# Nanobody mutations against an arthropod L-dopachrome isomerase

The target was an L-dopachrome isomerase from an arthropod.

Target sequence: MPVLTVNTNVPADRIPADFLETSSKIVADTLGKPISYVMVHIAAGQQMSFAGDRATPCANCTLSSIGCISASQNKKTSKAISDLLDSKLAIPSDRMYINFVDLQPCNVGFNGSTF

The binder was a 126-residue nanobody, numbered sequentially along its chain.

Starting sequence: QVQLVESGGGLVQAGGSLRLSCAASGRTSDLLVMGWFRQAQGKEREFVATIDLSVDYRYYTNSVKGRFTISRDDATNTVYLQMNSLKPEDTAIYYCAAMLKGNIGPFNDPASYDYWGQGTQVTVSS

Computed backbone of the complex, before any changes:
Amino acid sequence: MPVLTVNTNVPADRIPADFLETSSKIVADTLGKPISYVMVHIAAGQQMSFAGDRATPCANCTLSSIGCISASQNKKTSKAISDLLDSKLAIPSDRMYINFVDLQPCNVGFNGSTF
Amino acid sequence: QVQLVESGGGLVQAGGSLRLSCAASGRTSDLLVMGWFRQAQGKEREFVATIDLSVDYRYYTNSVKGRFTISRDDATNTVYLQMNSLKPEDTAIYYCAAMLKGNIGPFNDPASYDYWGQGTQVTVSS
């Protein structure tokens, strides 16, 4: 249900073994969503640039959710995800974007149906 | 349908311990999350602790971290709240709650829960 997608130029061999687990917990705790509905996807080693710089770590992220997307919540979620990516992947907080997407239940397919 | 029955409340001195139980019956395989809320006199119902039943992942409100432990016994469909180092401010009616699979609401919002128990009083004297 909540889905965090991270695209980064950080090489795959620098992604901690527990990154997916750690990220899932942070998403669940920050949004107040059951962790069993959380998906995290990371695409490492990608060709990316930020401010014309292709070498310094950066990330293009999306957090989609059915609810828990609002001006005040997004500030908390942005802080949590930025701290995670900085501490675990050494991505500076000013070299990432997070796109927040509020989804309607009828626009999310799951288990052969929608929500 | 799911029915929830709490037990284990009572009067205890500050610093003491209580263990609350919530027995679930009915279509319990349809449950995603079970947990505990509390309501002190004159206050709104507030989140205490929940457990995600599929992965045994636990969530606590900050004021109870390190003092309360939520656990479960799948054989008896029972969730427990072990409350240690009790304080007078823990005095409240404690409610068991359950959320169905497919529910999209936050686990810390009472409005997200489909089933509720009757409540059990916990009173902590100084």
């Amino acid at each position: 249900m909540p889905v965090l997608t991270v695209n980064t130029n950080v090489p795959a061999d620098r992604i901690p073994a527990d990154f997916l687990e750690t990220s899932s917990k942070i998403v669940a705790d920050t949004l107040g969503k059951p962790i069993s509905y959380v998906m995290v996807h990371i695409a490492a080693g990608q060709q990316m640039s930020f401010a014309g710089d292709r070498a310094t770590p950066c990330a293009n992220c999306t957090l989609s959710s059915i609810g828990c997307i609002s001006a005040s919540q997004n500030k908390k979620t942005s802080k949590a995800i930025s701290d995670l990516l900085d501490s675990k992947l050494a991505i500076p907080s000013d070299r990432m974007y997070i796109n927040f997407v509020d989804l309607q239940p009828c626009n999310v397919g799951f288990n052969g149906s929608t929500f | 349908q799911v029915q929830l029955v709490e037990s284990g409340g009572g009067l205890v001195q500050a610093g003491g311990s209580l263990r609350l139980s919530c027995a679930a019956s009915g279509r319990t395989s349809d449950l995603l999350v079970m947990g505990w809320f509390r309501q002190a006199q004159g206050k709104e119902r507030e989140f205490v602790a929940t457990i995600d039943l599929s992965v045994d992942y636990r969530y606590y409100t900050n004021s109870v971290k390190g003092r309360f432990t939520i656990s479960r016994d799948d054989a008896t469909n029972t969730v427990y709240l072990q409350m240690n180092s009790l304080k007078p401010e823990d005095t409240a009616i404690y409610y068991c709650a359950a959320m169905l699979k497919g529910n999209i609401g936050p686990f810390n919002d009472p409005a997200s829960y489909d089933y509720w128990g009757q409540g059990t009083q916990v009173t902590v004297s100084s």

The target site comprised helix residues Lys25, Ala28, Asp29 and Leu31, the loop from Gly32 to Tyr37, and Ile66, Cys68 and Phe115 in other loops. All structures and binding effects here were inferred by computation rather than observed. Each round mutated the incumbent, the best design so far.

## Round 1: D52A and I104V

Asp52 in CDR2 hydrogen-bonded to the target's Ile35 and Ser36 backbone and Ser36 side chain. Ile104 in CDR3 made a backbone hydrogen bond to target Lys33 and rested against Ile66, Pro105 and Phe115. The pair was predicted to weaken binding greatly. The variant could not be placed reliably, possibly because alanine lacks aspartate's hydrogen-bonding side chain.

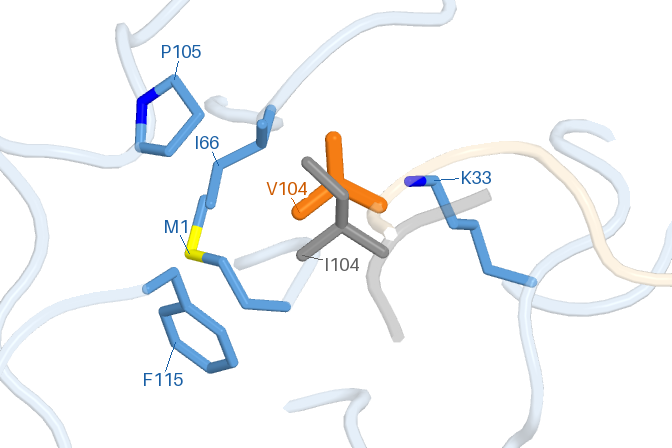
I104V, with the old side chain gray, the new one orange, and target residues including Lys33, Ile66 and Phe115 blue. The close-ups each come from a single predicted structure, whose polar contacts are dashed; some don't hold up in repeat predictions, and the text doesn't count them.

## Round 2: Y57R and G102Q

Tyr57 in CDR2 lay against target Lys25 and Ile35 and hydrogen-bonded to Asp29, while the backbone of Gly102 in CDR3 bonded to target Tyr37. The short version: likely much worse binding. No dependable binding mode emerged. Losing the aromatic ring may have mattered, but neither mutation was tested alone.

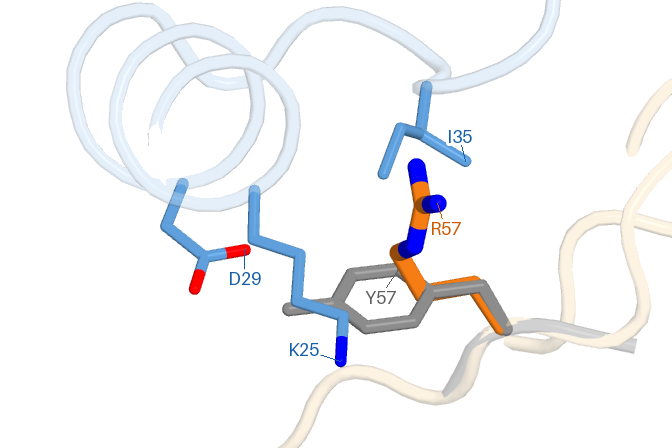
Y57R overlaid on the incumbent's pose, with target Lys25, Asp29 and Ile35.

## Round 3: G102D and F107V

Gly102 bonded to target Tyr37. Phe107, also in CDR3, covered target Gly32, Lys33 and Pro34 and shared a backbone hydrogen bond with Gly32. The modelled interface was worse than the incumbent's. Asp102 only grazed target Tyr37 and Phe115, and Val107 kept the backbone bond but lost its Lys33 packing. New hydrogen bonds from binder Tyr59 and Lys101 apparently did not compensate.

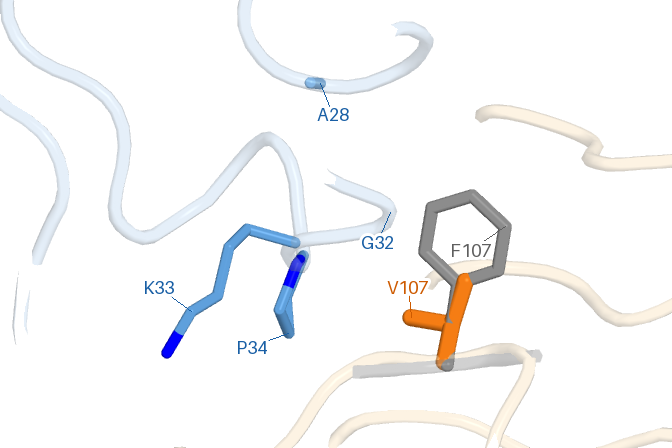
F107V beside target Gly32, Lys33 and Pro34.

## Round 4: D52W and K101M

Asp52 held target Ile35 and Ser36, whereas Lys101 in CDR3 merely brushed target Tyr37. Predicted engagement of the target waned sharply. The model found no convincing placement, perhaps because bulky tryptophan could not substitute for a compact hydrogen-bond acceptor.

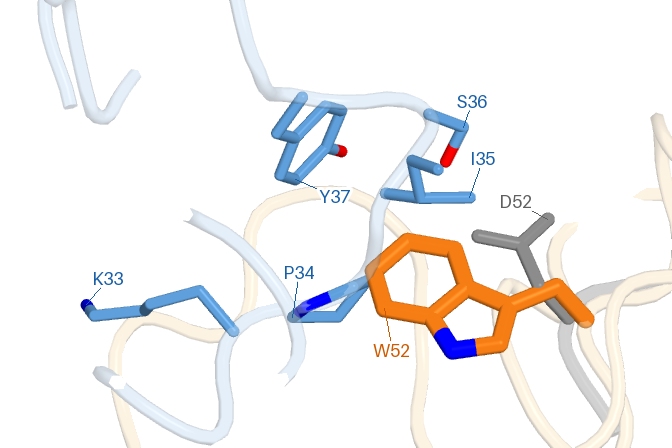
D52W overlaid on the incumbent's pose, with target Lys33 through Tyr37.

## Round 5: G102N and N103S

Gly102 bonded to target Tyr37, which its CDR3 neighbor Asn103 hardly reached. When both mutations were introduced, computed binding was essentially unchanged, and the incumbent stayed. Both new residues skimmed Tyr37, and Asn102 also skimmed target Phe115. The glycine's hydrogen bond therefore seemed dispensable here.

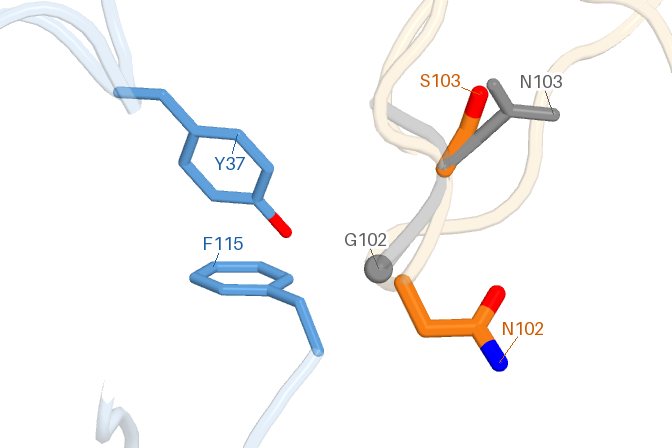
G102N and N103S near target Tyr37 and Phe115.

## Round 6: S54P

Ser54 in CDR2 made only glancing contact with target Ser36. What S54P did, in the prediction, was boost binding, and it was carried forward. Pro54 itself stayed peripheral, but binder Asp52 gained packing against Ser36, and binder Val55 against target Ile35 and Ser36. Proline restricts the backbone and may have steadied CDR2 in a suitable shape.

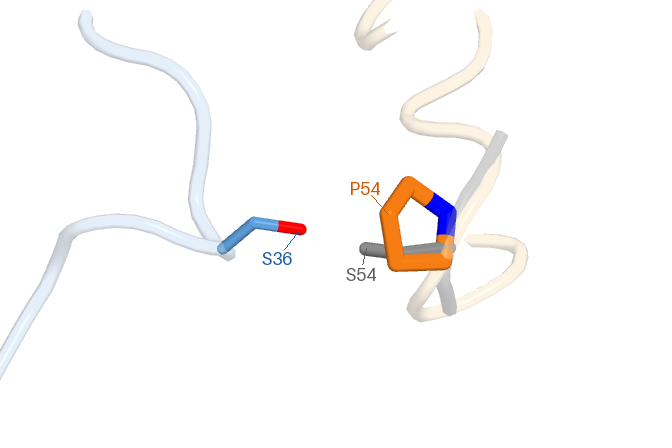
S54P next to target Ser36.

## Round 7: I104T and P106M

Ile104 contacted target Lys33, Ile66, Pro105 and Phe115, while Pro106 in CDR3 now only brushed target Gly32 and Cys68. In our computational screen, the pair was predicted to strengthen binding, and both joined the incumbent.

Thr104 kept its predecessor's contacts except Pro105, and Met106 settled against Gly32 and Cys68, although binder Val55 lost its packing. Methionine's longer reach, or threonine's polarity near a lysine, could have contributed.

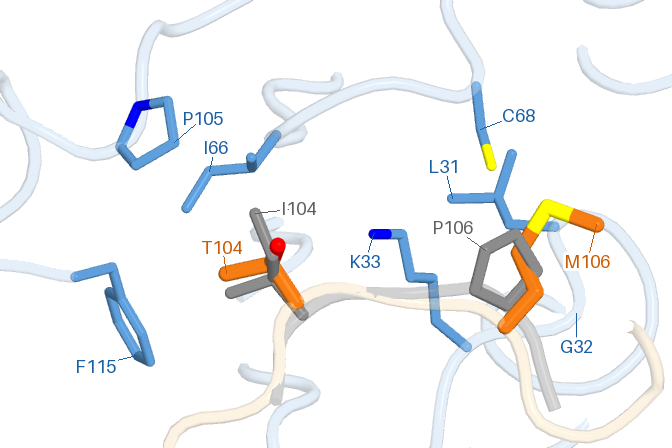
I104T and P106M among target Gly32, Lys33, Ile66, Cys68 and Phe115.

## Round 8: G105Y

Gly105 in CDR3 lightly touched target Gly32, Lys33 and Pro34. In short, binding was expected to be far worse. Tyr105 made the same faint contacts, and binder Val55 regained target Ile35, so contacts did not explain the result. CDR3 may have needed a backbone shape that glycine adopts more easily.

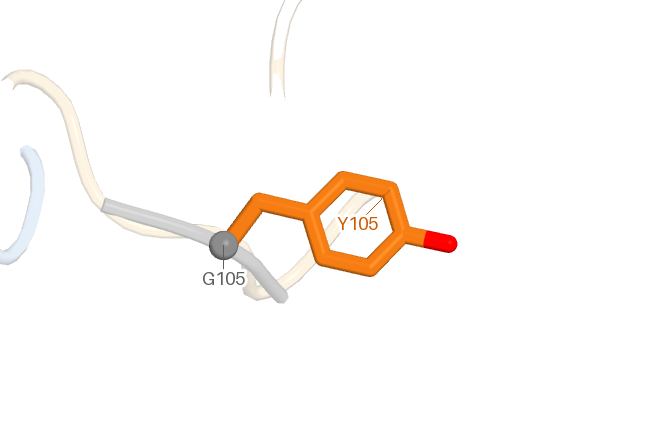
G105Y, with no target residue near enough to be drawn.

## Round 9: P54K and G102N

Pro54 sat at the edge of target Ser36, and Gly102 bonded to target Tyr37. The computed interface fell below the incumbent's. Lys54 leaned on Ser36 while binder Asp52 lost its packing there, and Asn102 again lacked the Tyr37 bond. Since G102N had been tolerated alongside N103S, removing the proline was the likelier cause.

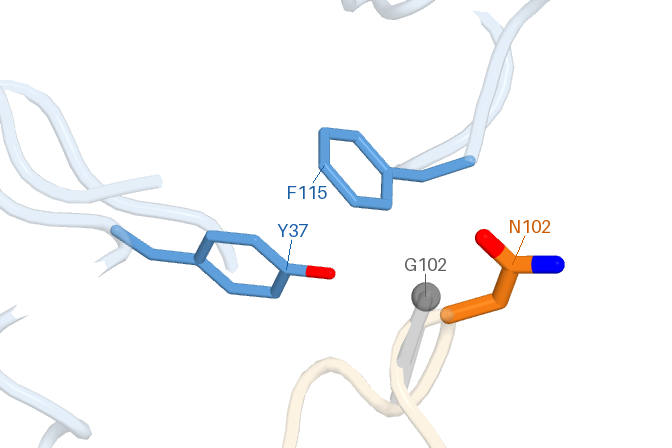
G102N beside target Tyr37 and Phe115.

## Round 10: L32W and Y59D

Leu32 in CDR1 rested on target Pro34 and Tyr37, and Tyr59 in CDR2 hydrogen-bonded to the target's Ile35 backbone. Modelled engagement by this variant waned. Trp32 kept Tyr37 but traded Pro34 for a hydrogen bond to target Ser36, and Asp59 lay close to target Asp29. Repulsion between those carboxylates, or the lost contacts, may have outweighed new packing by binder Val55 and Lys101.

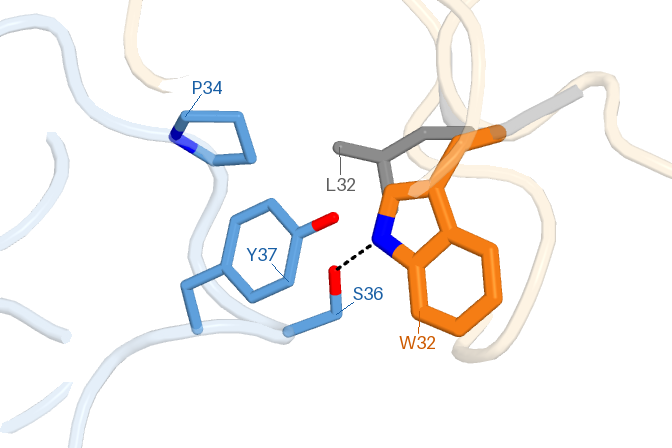
L32W with target Pro34, Ser36 and Tyr37.

## Round 11: Y59F and M106R

Tyr59 bonded to the target's Ile35 backbone, and Met106 lay against target Gly32 and Cys68. With these mutations introduced, predicted binding improved, and both were kept.

Phe59 gave up the hydrogen bond and packed against target Asp29, Arg106 retained Cys68, and binder Val55 returned to target Ile35 and Ser36. An uncharged ring plausibly suited the acidic neighbor, though either mutation could have produced the gain.

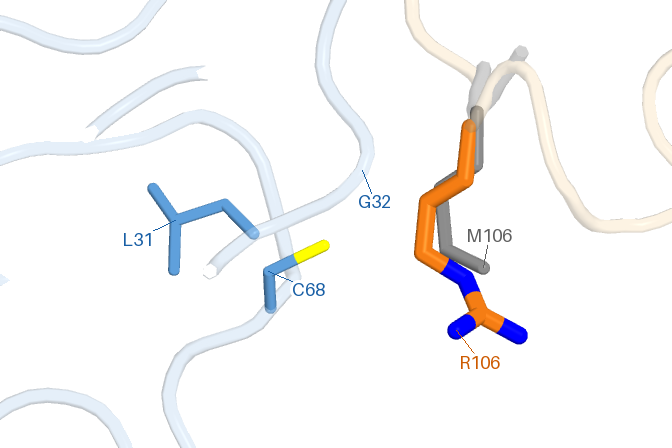
M106R near target Leu31, Gly32 and Cys68.

## Round 12: G105W and F107L

Gly105 skimmed target Gly32 through Pro34, and Phe107 covered Gly32 and Lys33. Basically, the pair greatly reduced computed binding. Trp105 reached target Ile66 and Pro105 and Leu107 added Pro34, while binder Val55 lost its packing. As in round 8, replacing glycine with a large ring may have strained CDR3.

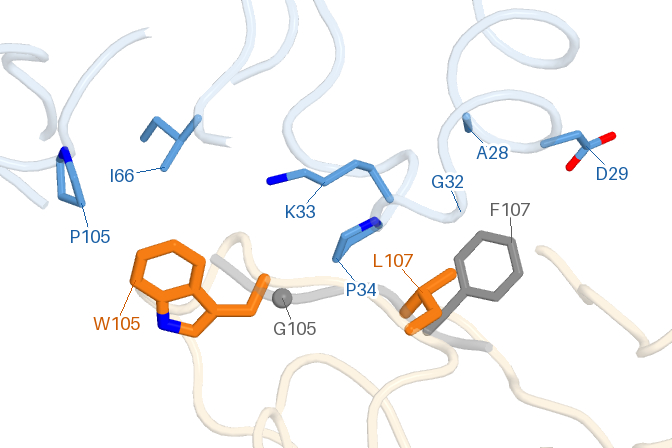
G105W and F107L with target Gly32, Lys33, Pro34, Ile66 and Pro105.

## Round 13: D52G and F59L

Asp52 bonded to and packed against target Ile35 and Ser36, and Phe59 rested on target Asp29. The screen predicted much weaker binding. No trustworthy complex was obtained, as with the earlier Asp52 replacements, which suggested that its hydrogen bonds anchored the nanobody.

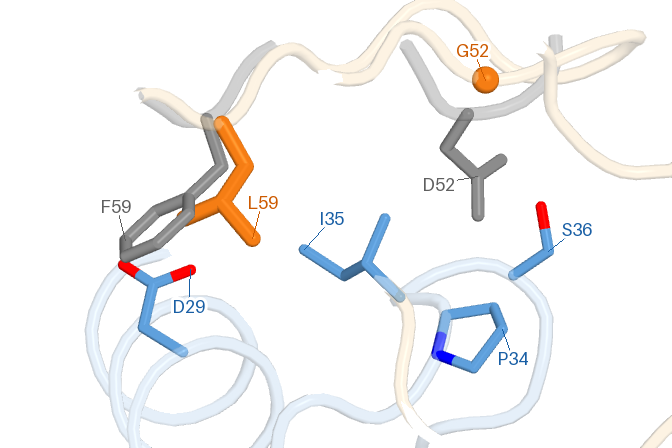
D52G and F59L overlaid on the incumbent's pose, with target Asp29, Ile35 and Ser36.

## Round 14: L32I and D52G

Leu32 contacted target Pro34 and Tyr37, while Asp52 held the intervening Ile35 and Ser36. The short version of the prediction: far worse binding. Ile32 preserved leucine's contacts, but Gly52 made no lasting contact. Losing aspartate was the probable cause, despite a new backbone hydrogen bond from binder Leu53 to Ser36.

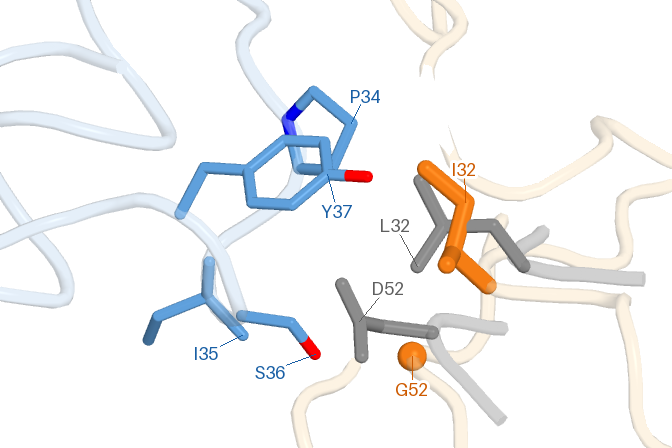
L32I and D52G along target Pro34 through Tyr37.

## Round 15: F107R

Phe107 lay over target Gly32 and Lys33, with a backbone bond to Gly32. The variant's modelled interface was much poorer than the incumbent's. Arg107 kept that bond, formed a salt bridge with target Asp29 and bonded to the Lys33 backbone, but packing vanished here and at binder Val55. The polar gains apparently could not replace nonpolar contact.

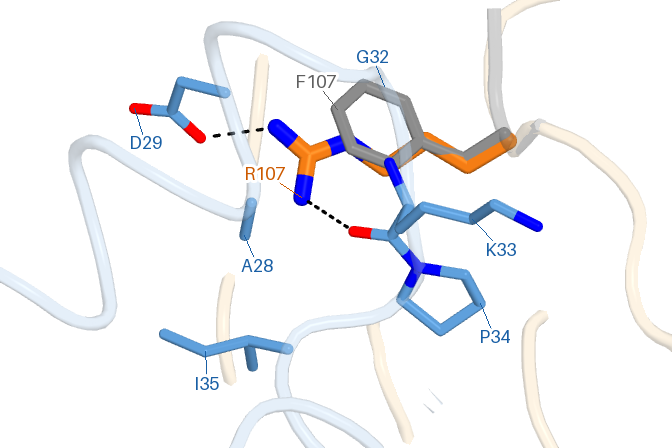
F107R with target Asp29, Gly32 and Lys33.

## Round 16: F107Y

This mutation added a hydroxyl to the Phe107 ring that covered target Gly32 and Lys33. Predicted engagement waned. Tyr107 made the same contacts, though binder Val55 lost its packing. That loss had been tolerated in round 7, so the cost of burying a polar group may also have counted.

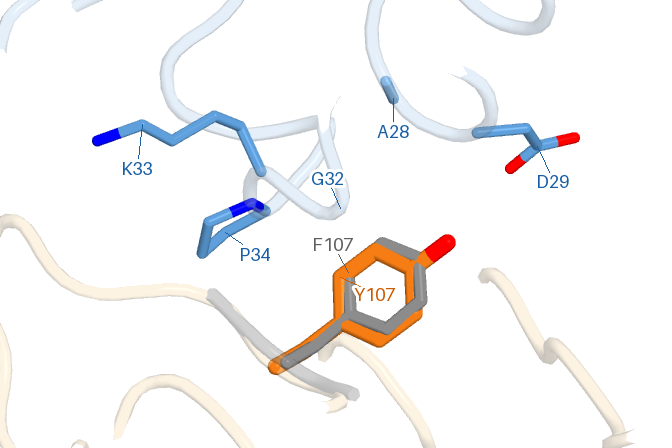
F107Y near target Ala28, Asp29, Gly32 and Lys33.

## The final design and what the target wanted

The best design came from round 11 and carried S54P, Y59F, I104T and P106R. It was predicted to bind far better than the start, with a confidently modelled interface.

Final sequence: QVQLVESGGGLVQAGGSLRLSCAASGRTSDLLVMGWFRQAQGKEREFVATIDLPVDYRFYTNSVKGRFTISRDDATNTVYLQMNSLKPEDTAIYYCAAMLKGNTGRFNDPASYDYWGQGTQVTVSS

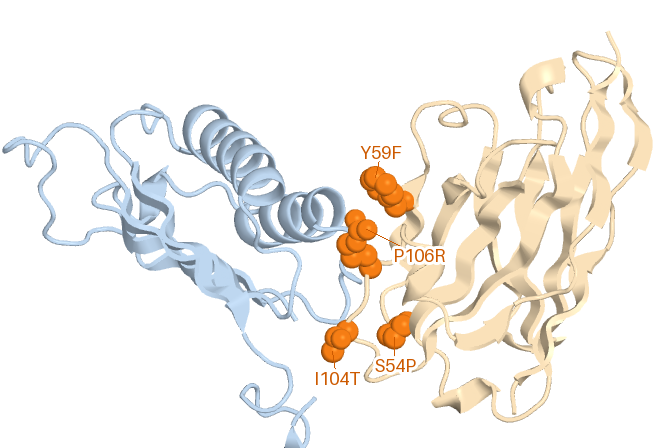
The final complex, with the target pale blue, the binder pale orange and side chains differing from the start as orange spheres.

The predictions favored a binder that gripped the target's Gly32 to Tyr37 loop through a compact hydrogen-bond acceptor, Asp52, and a nonpolar aromatic ring, Phe107. Binder Pro54 and Gly105 seemed to matter for loop shape, while Leu32, Val33, Val55 and Tyr57 supplied surrounding packing. Uncharged Phe59, small polar Thr104 and a long side chain at 106 were also favored, though only in paired mutations.

The predictions argued against replacing Asp52, putting bulky rings at 105, or making 107 smaller or more polar. More tentatively, they disfavored negative charge at 59, beside target Asp29.